# Reading a nanobody's interface with MraZ, swap by swap

An aspartate sits in a loop of the transcriptional regulator MraZ, just after a histidine and a proline, placing a negative charge in a site rich in aromatic side chains. The binder aimed at this site is a nanobody.

Target sequence: MFQGTTLITLDDKGRLALPKRARDEAAADGVIVAARHPDGCLVLYPPSAWAPKRDALLKLPFSARGFVRLVLGSAEELKVDRAGRVLIPAGLRELAGLEREAALVGWGDHFELWDRARLTAAEAQAVAQTVEDLDFTF

Starting nanobody: QWQLVESGGGLVQAGGSLRLSCTASGFTLGIYDMGWYRQTAGNEREWVAFIFASGATMYADSVKGRFTISRDNAKNTVYLQMNSLKPEDTAVYYCAASRFWGQLYSWGQGTPVTVSS

Computed backbone of the complex, before any changes:
Amino acid sequence: MFQGTTLITLDDKGRLALPKRARDEAAADGVIVAARHPDGCLVLYPPSAWAPKRDALLKLPFSARGFVRLVLGSAEELKVDRAGRVLIPAGLRELAGLEREAALVGWGDHFELWDRARLTAAEAQAVAQTVEDLDFTF
Amino acid sequence: QWQLVESGGGLVQAGGSLRLSCTASGFTLGIYDMGWYRQTAGNEREWVAFIFASGATMYADSVKGRFTISRDNAKNTVYLQMNSLKPEDTAVYYCAASRFWGQLYSWGQGTPVTVSS
Repeated sequence: MFQGTTLITLDDKGRLALPKRARDEAAADGVIVAARHPDGCLVLYPPSAWAPKRDALLKLPFSARGFVRLVLGSAEELKVDRAGRVLIPAGLRELAGLEREAALVGWGDHFELWDRARLTAAEAQAVAQTVEDLDFTF
Repeated sequence: QWQLVESGGGLVQAGGSLRLSCTASGFTLGIYDMGWYRQTAGNEREWVAFIFASGATMYADSVKGRFTISRDNAKNTVYLQMNSLKPEDTAVYYCAASRFWGQLYSWGQGTPVTVSS
């Protein structure tokens, strides 16, 4: 089970160190699955959690095929090295805006991998209506 | 505690419109994806519409072009605008909080919609 936010950095090659819980789950298979999220981050799944998710995506109606293609078309199995690090491929890093400062956000059975500036912007957008609320709720 | 409360349902003639609301209390809706689902007696729930935290949307084929999902994070509320209603849209409508589609954290109590011929 993954929860909370862990601030991390990517090295010059694009590797990040998985938190202990993620390393422990990935160690059984030596891989983690990465794919795009429509919100501009990546999702990181252990293989055991990815399989039922992939199957659920395939059951979506035709009208959702853009979402399915975005996720399944970007999905990659990433090898976890002996030090518990994973290389995020350059293509996925570009799509997610990942350079150095990043964050892992836990969602129970997976993580979201965010560029830290994008996460800040997304959190601000989630509360951006607060300015409108102040005008509204006086 | 986390609550979702749907409202806006009722009886409407075929071809009419309704606007459903789903208001969250006890949590901030803005970091979640939100979905509308519907159910008739004795059947499994059917996904209707989905909106990501970013505002991106997707719809079931049966409602695309007629229904619009939207969110107002300032009011902690998600809406479903239902136009050109058909008798087959008759159901109890539920909203649910989710992330990355498929994982549901909370359901509302539902709001019934009846579309008469």

Every structure here is a prediction, and each verdict on binding is calculated from those models rather than measured. Each round applies swaps to the reference, meaning the best design so far, and is compared with it. Swaps are always in the binder, and numbering runs sequentially along each chain, without an antibody scheme.

## Round 1: F52Y+G102S

In CDR2, Phe52 rests against the target's His37, Pro38 and Phe67, while Gly102 in CDR3 grazes target Lys53. The pair is computed to be strongly unfavorable, and no reliable pose emerges. Tyrosine's hydroxyl may be hard to bury here, or serine may restrict the loop.

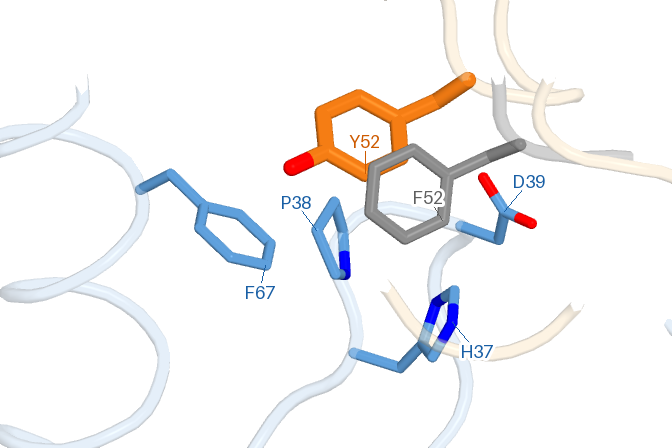
F52Y beside target His37, Pro38 and Phe67, with the old side chain gray, the new one orange and target residues blue. In every panel, a dashed line is a polar contact in that particular model; some don't hold up in repeat predictions, and the text doesn't count them.

## Round 2: G30S+R99K

Gly30 in CDR1 only brushes target Ala126. Arg99 in CDR3 forms salt bridges with the target's Asp39 and Glu112 and leans on its Trp107. The computed result is highly unfavorable, with the binder's placement uncertain. Lysine keeps the charge but may not span both carboxylates as arginine's broad guanidinium does, though G30S could contribute.

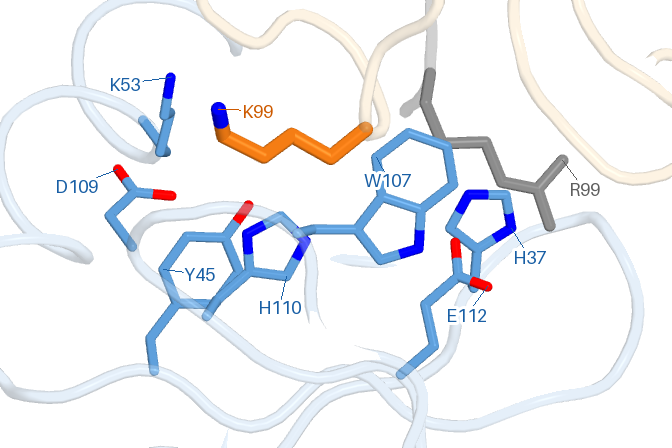
R99K with target His37, Trp107 and Glu112.

## Round 3: G30L+R99H+W101V

Gly30 and the bridging Arg99 change along with Trp101, which lies against target Leu60 and Phe67 and has a backbone hydrogen bond to target Lys53. This is computed to be very unfavorable. No pose is trustworthy, but the shorter histidine and valine plausibly give up both charge pairing and nonpolar coverage.

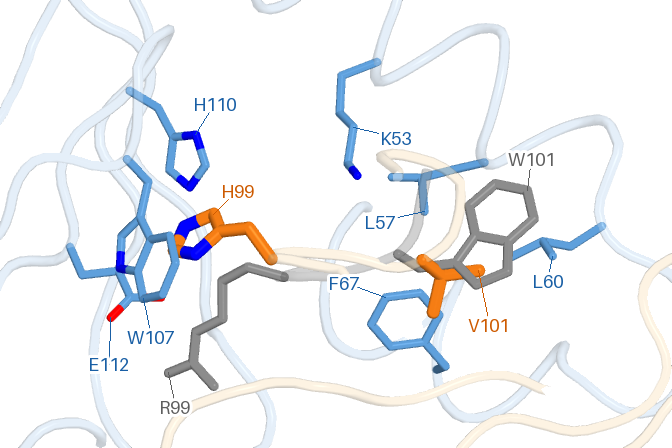
R99H+W101V laid onto the reference pose, near target Leu60, Phe67, Trp107 and Glu112.

## Round 4: F100V

Phe100 in CDR3 nestles among the target's His37, Pro38, Val43, Tyr45, Lys53, Phe67 and Val71. On its own, the swap is computed to be strongly unfavorable, leaving no dependable pose. Valine is still hydrophobic, so the likely problem is that it cannot fill a pocket that accommodates a whole ring.

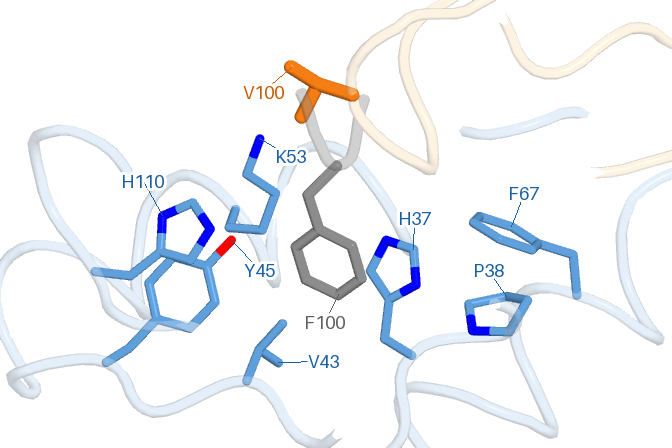
F100V among target His37, Pro38, Val43, Tyr45 and Phe67.

## Round 5: G30E+Y32V+Y105D

Tyr32 in CDR1 and Tyr105 in CDR3 both touch target Trp107, and Gly30 sits at the rim by target Ala126. The combination computes as heavily unfavorable. Its contacts cannot be assigned, but stripping both rings from around that tryptophan, while adding acids near an acidic patch, may be responsible.

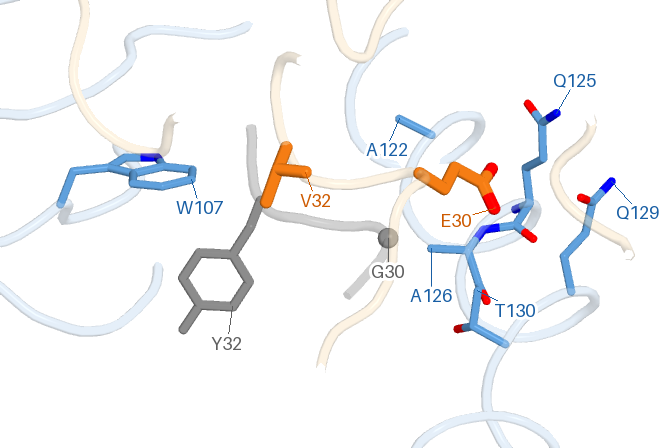
G30E+Y32V with target Trp107, Gln125 and Ala126.

## Round 6: G30L+W101E+Y105E

Leucine replaces the peripheral Gly30, and glutamates replace Trp101 and Tyr105, which between them cover target Leu60, Phe67 and Trp107. A strongly unfavorable outcome is computed, without a settled pose. Carboxylates are costly to remove from water and probably suit these nonpolar surfaces poorly.

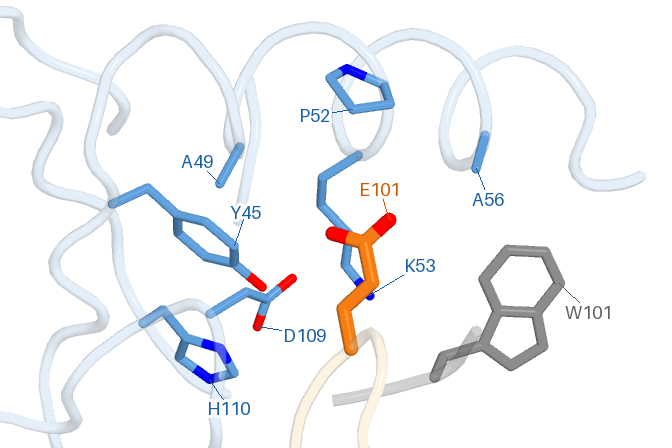
W101E laid onto the reference pose, near target Tyr45, Lys53 and Ala56.

## Round 7: Y59N+Q103S+Y105I

Tyr59 has a backbone hydrogen bond to target Ser63. Gln103 skims the target's Trp107, Asp109 and His110, and Tyr105 rests on that same tryptophan. The set is computed to be unfavorable, and the pose is uncertain. Isoleucine may match the flat indole less well than tyrosine, although the swaps cannot be separated.

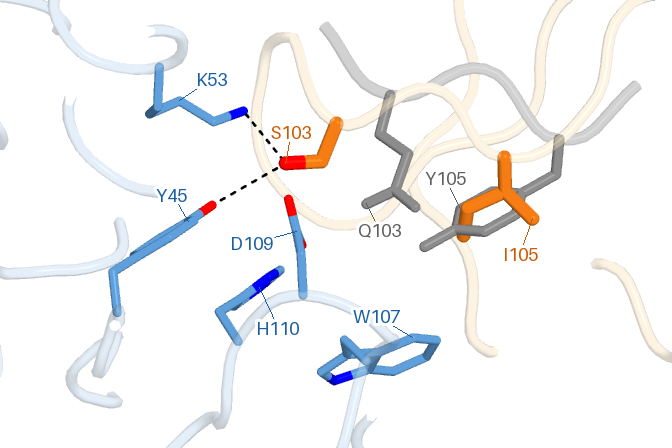
Q103S+Y105I beside target Trp107, Asp109 and His110.

## Round 8: Y32F+R99F

Both old residues contact target Trp107, and Arg99 also pairs with target Asp39 and Glu112. The calculation comes out unfavorable, with no convincing placement. Losing the salt bridges seems a likelier cause than losing a hydroxyl, but the contacts do not explain why the drop is smaller than with G30S+R99K.

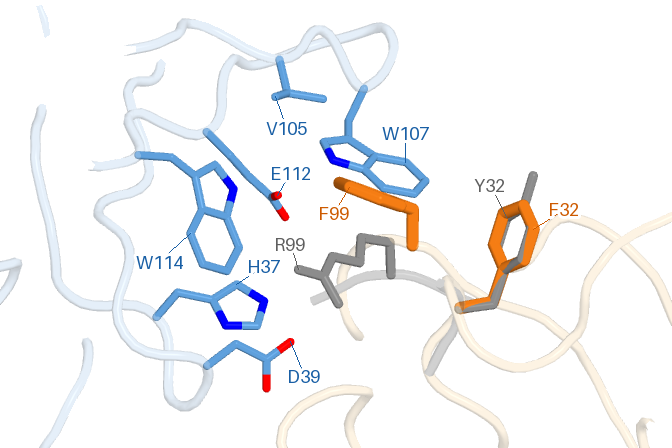
Y32F+R99F laid onto the reference pose, near target Asp39, Trp107 and Glu112.

## Round 9: S54L+W101N

Ser54 in CDR2 holds target Asp39 through backbone and side-chain hydrogen bonds, while Trp101 covers target Leu60 and Phe67. Together the swaps are computed to be highly unfavorable. The pose is unresolved, but each looks mismatched: a greasy group faces an acid, and a small amide faces a greasy patch.

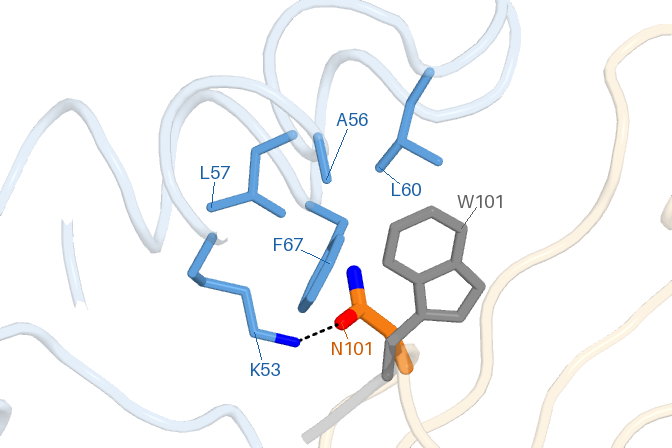
W101N with target Leu57, Leu60 and Phe67.

## Round 10: A53E+W101F

Ala53 lightly touches target Asp39, and Trp101 sits on the target's Leu60 and Phe67. This pair is computed to be strongly unfavorable and yields no reliable complex. Glutamate may repel the aspartate, and phenylalanine may be too small to stand in for tryptophan.

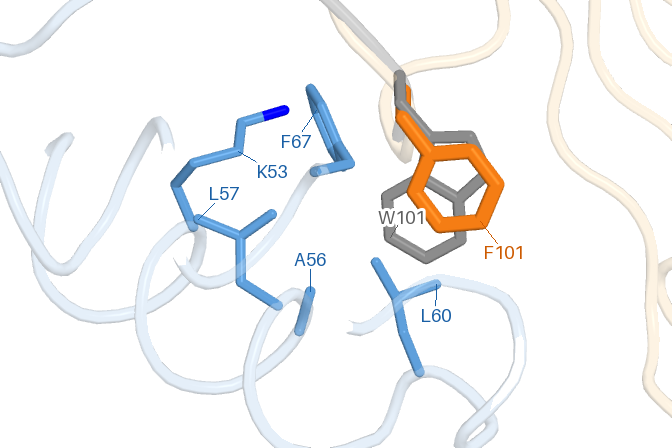
W101F beside target Lys53, Leu57, Leu60 and Phe67.

## Round 11: F52Q+S54D+Y59F

Along CDR2, Phe52 meets target His37, Pro38 and Phe67, Ser54 bonds to target Asp39, and Tyr59 bonds to target Ser63. The computed effect is very unfavorable, so the starting design remains the reference. With no credible pose, the suspects are lost ring packing at position 52 and an acid facing an acid at 54.

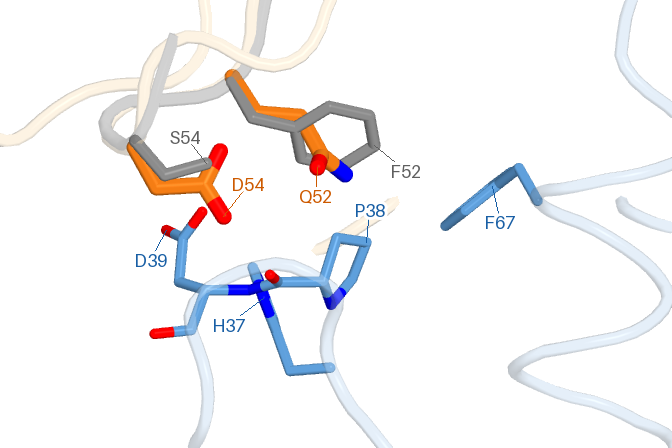
F52Q+S54D laid onto the reference pose, with target His37, Pro38, Asp39 and Phe67.

## Round 12: Y32F+A56I

Tyr32 leans on target Trp107, whereas Ala56 in CDR2 has no consistent target contact. The pair is computed to be favorable and becomes the reference.

Phe32 keeps the tryptophan contact, suggesting that the hydroxyl is dispensable. Ile56 now reaches target Pro38, while framework Asn73 loses touch with target Gln129. Extra nonpolar packing against the proline is the likely gain, though neither swap is tested alone.

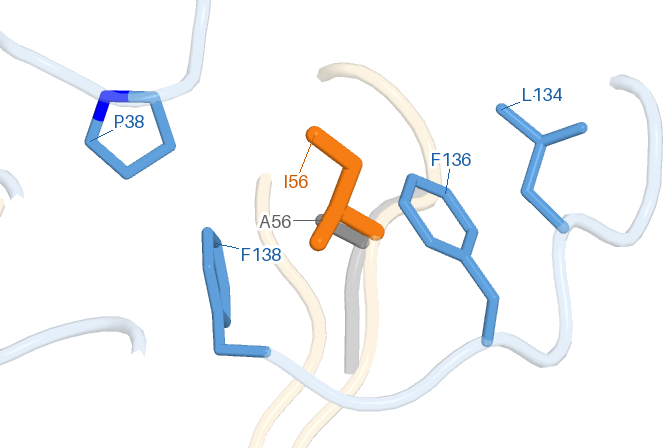
A56I with target Pro38, Phe136 and Phe138.

## Round 13: G30Q+I56L+R99K

Gly30 borders target Ala126, Ile56 touches target Pro38, and Arg99 links the target's Asp39 and Glu112. The variant computes as strongly unfavorable and cannot be placed reliably. A second setback involving lysine suggests that arginine's shape matters, but both variants also replace Gly30, whose flexibility could matter too.

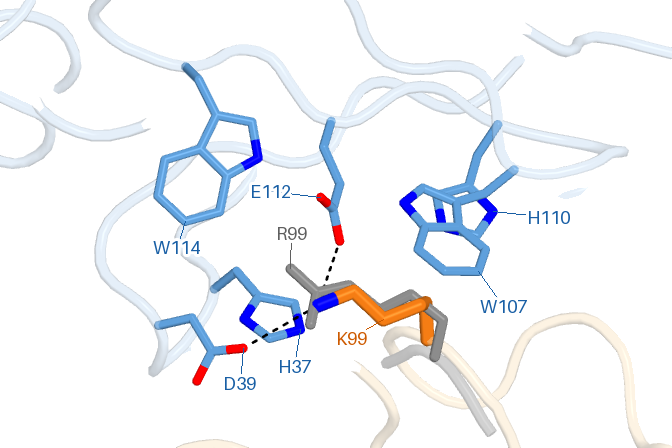
R99K near target Asp39, Trp107 and Glu112.

## Round 14: A53S+T57N+L104V

Ala53 grazes target Asp39, and neither Thr57 in CDR2 nor Leu104 in CDR3 steadily touches MraZ. A favorable result is computed, and all three swaps carry forward.

Asn57 hydrogen-bonds to and rests against target Thr137, and its backbone pairs with that of target Phe136 and Phe138. In CDR3, Phe100 gains a backbone hydrogen bond to target Lys53, while Trp101 loses a contact with target Leu57. Ser53 and Val104 add no contacts, so engaging the target's C-terminal tail is the most plausible explanation, although T57N is not isolated.

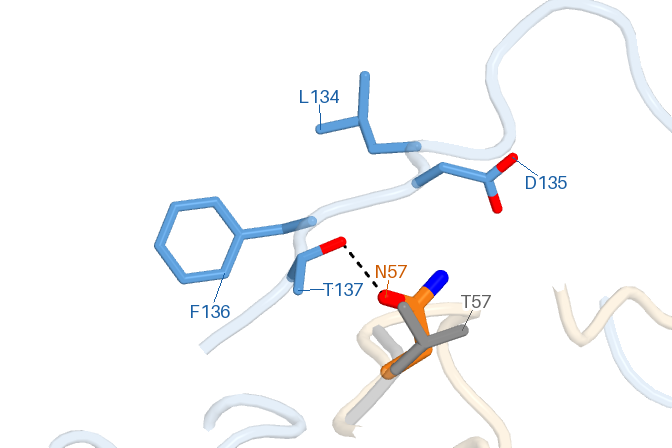
T57N alongside target Asp135, Phe136 and Thr137.

## Round 15: M34V

Met34 in CDR1 makes no lasting contact with the target. Its replacement is computed to be favorable and joins the reference.

Val34 has no steady contact either, yet Arg99 now packs against and hydrogen-bonds to target His37, and Trp101 regains target Leu57. This position usually points into a nanobody's core, so valine may act indirectly by adjusting how the loops sit.

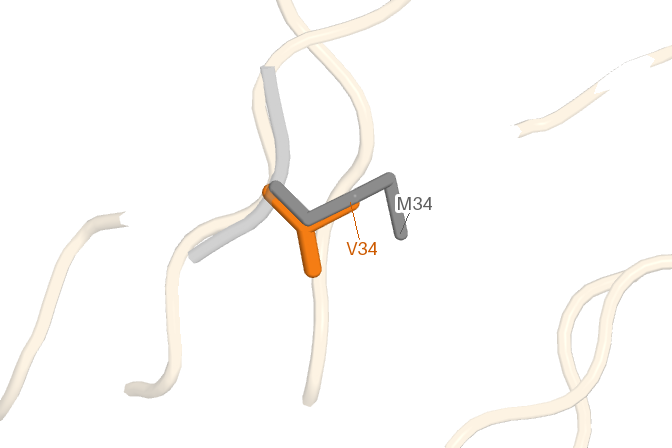
M34V, with no target residue close enough to be drawn.

## Round 16: D33I+F52M+I56R

Asp33 lies near the like-charged target Asp39. Phe52 and Ile56 now share the target's Pro38 and Phe138, within a cluster that includes its Phe67 and Phe136. The trio is computed to be heavily unfavorable, with no dependable pose. Any relief of repulsion is probably outweighed by removing a ring from that cluster and adding a charge.

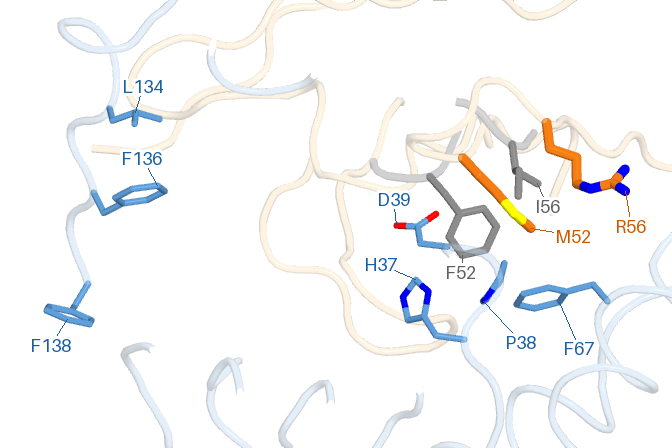
F52M+I56R among target Pro38, Phe67, Phe136 and Phe138.

## Round 17: M58I+W101F

Met58 in CDR2 stretches across target Ala64, Phe67 and Phe138, while Trp101 covers target Leu57, Leu60 and Phe67. The computed outcome is strongly unfavorable.

Ile58 retains only target Phe67. Phe101 keeps its backbone hydrogen bond but no longer reaches target Leu57, and the binder's Phe52 and Ile56 lose their packing against the tail. Both replacements appear to lack the reach of the originals, and either could drive the loss.

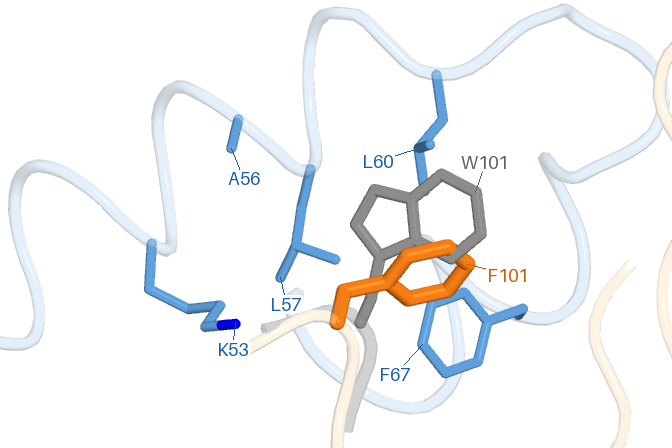
W101F facing target Leu57, Leu60 and Phe67.

## Round 18: F32Y+S54M+N57R

Phe32 touches target Trp107, Ser54 hydrogen-bonds to target Asp39 and Gln125, and Asn57 bonds to target Asp135 and Thr137 as well as the tail's backbone. These swaps are computed to be unfavorable, so the reference stands.

Tyr32 keeps its contact. Met54 adds packing on target Ala122 and Gln125 but loses the side-chain bond to Asp39 and the backbone bond to Gln125. Arg57 preserves the backbone pairing and forms a salt bridge with target Asp135, yet lets go of Thr137. The new contacts apparently do not repay the lost hydrogen bonds.

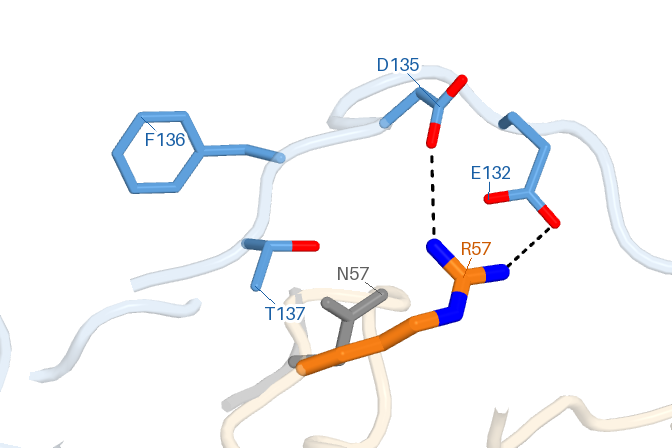
N57R beside target Asp135, Phe136 and Thr137.

## Y32F+M34V+A53S+A56I+T57N+L104V

The best design overall is the reference from round 15, which also carries the swaps of rounds 12 and 14. It is computed to be far more favorable than the start, and its interface is predicted with confidence.

Final nanobody: QWQLVESGGGLVQAGGSLRLSCTASGFTLGIFDVGWYRQTAGNEREWVAFIFSSGINMYADSVKGRFTISRDNAKNTVYLQMNSLKPEDTAVYYCAASRFWGQVYSWGQGTPVTVSS

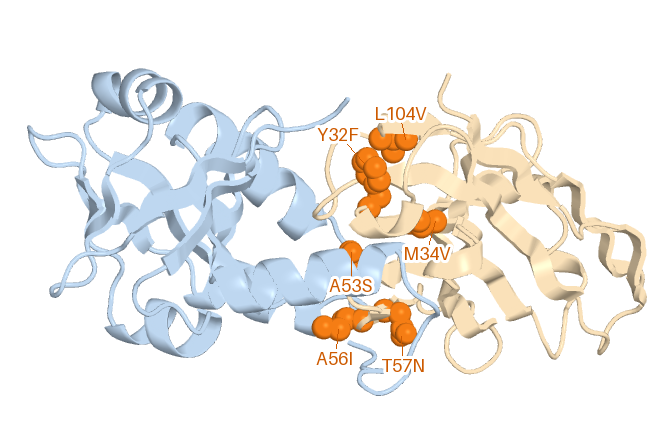
The whole final complex, with MraZ pale blue, the nanobody pale orange and side chains that differ from the start as orange spheres.

## What MraZ wants from a binder

The predictions favor a CDR3 with large aromatics beside an arginine. Phe100 fills the pocket around target Val43, Tyr45 and Phe67, and has the clearest evidence because it is swapped alone. Trp101 spans target Leu57, Leu60 and Phe67, while Arg99 joins target Asp39 and Glu112. Rings at binder positions 32 and 105 flank target Trp107.

In CDR2, the models favor hydrophobic Phe52, Ile56 and Met58 against the surface formed by target Pro38, Phe67 and the tail phenylalanines. Compact polar residues supply hydrogen bonds, Ser54 to target Asp39 and Asn57 to the tail. Behind the interface, valine is preferred to methionine at binder position 34.

The predictions argue against shrinking the aromatic anchors, putting charges on the nonpolar patches, adding acids beside target Asp39, or assuming that lysine can replace arginine. Every variant that replaces the binder's Gly30 also fares poorly, though always alongside other suspect changes. Most of these warnings rest on combined swaps, so they are firmer for the combinations than for any single position.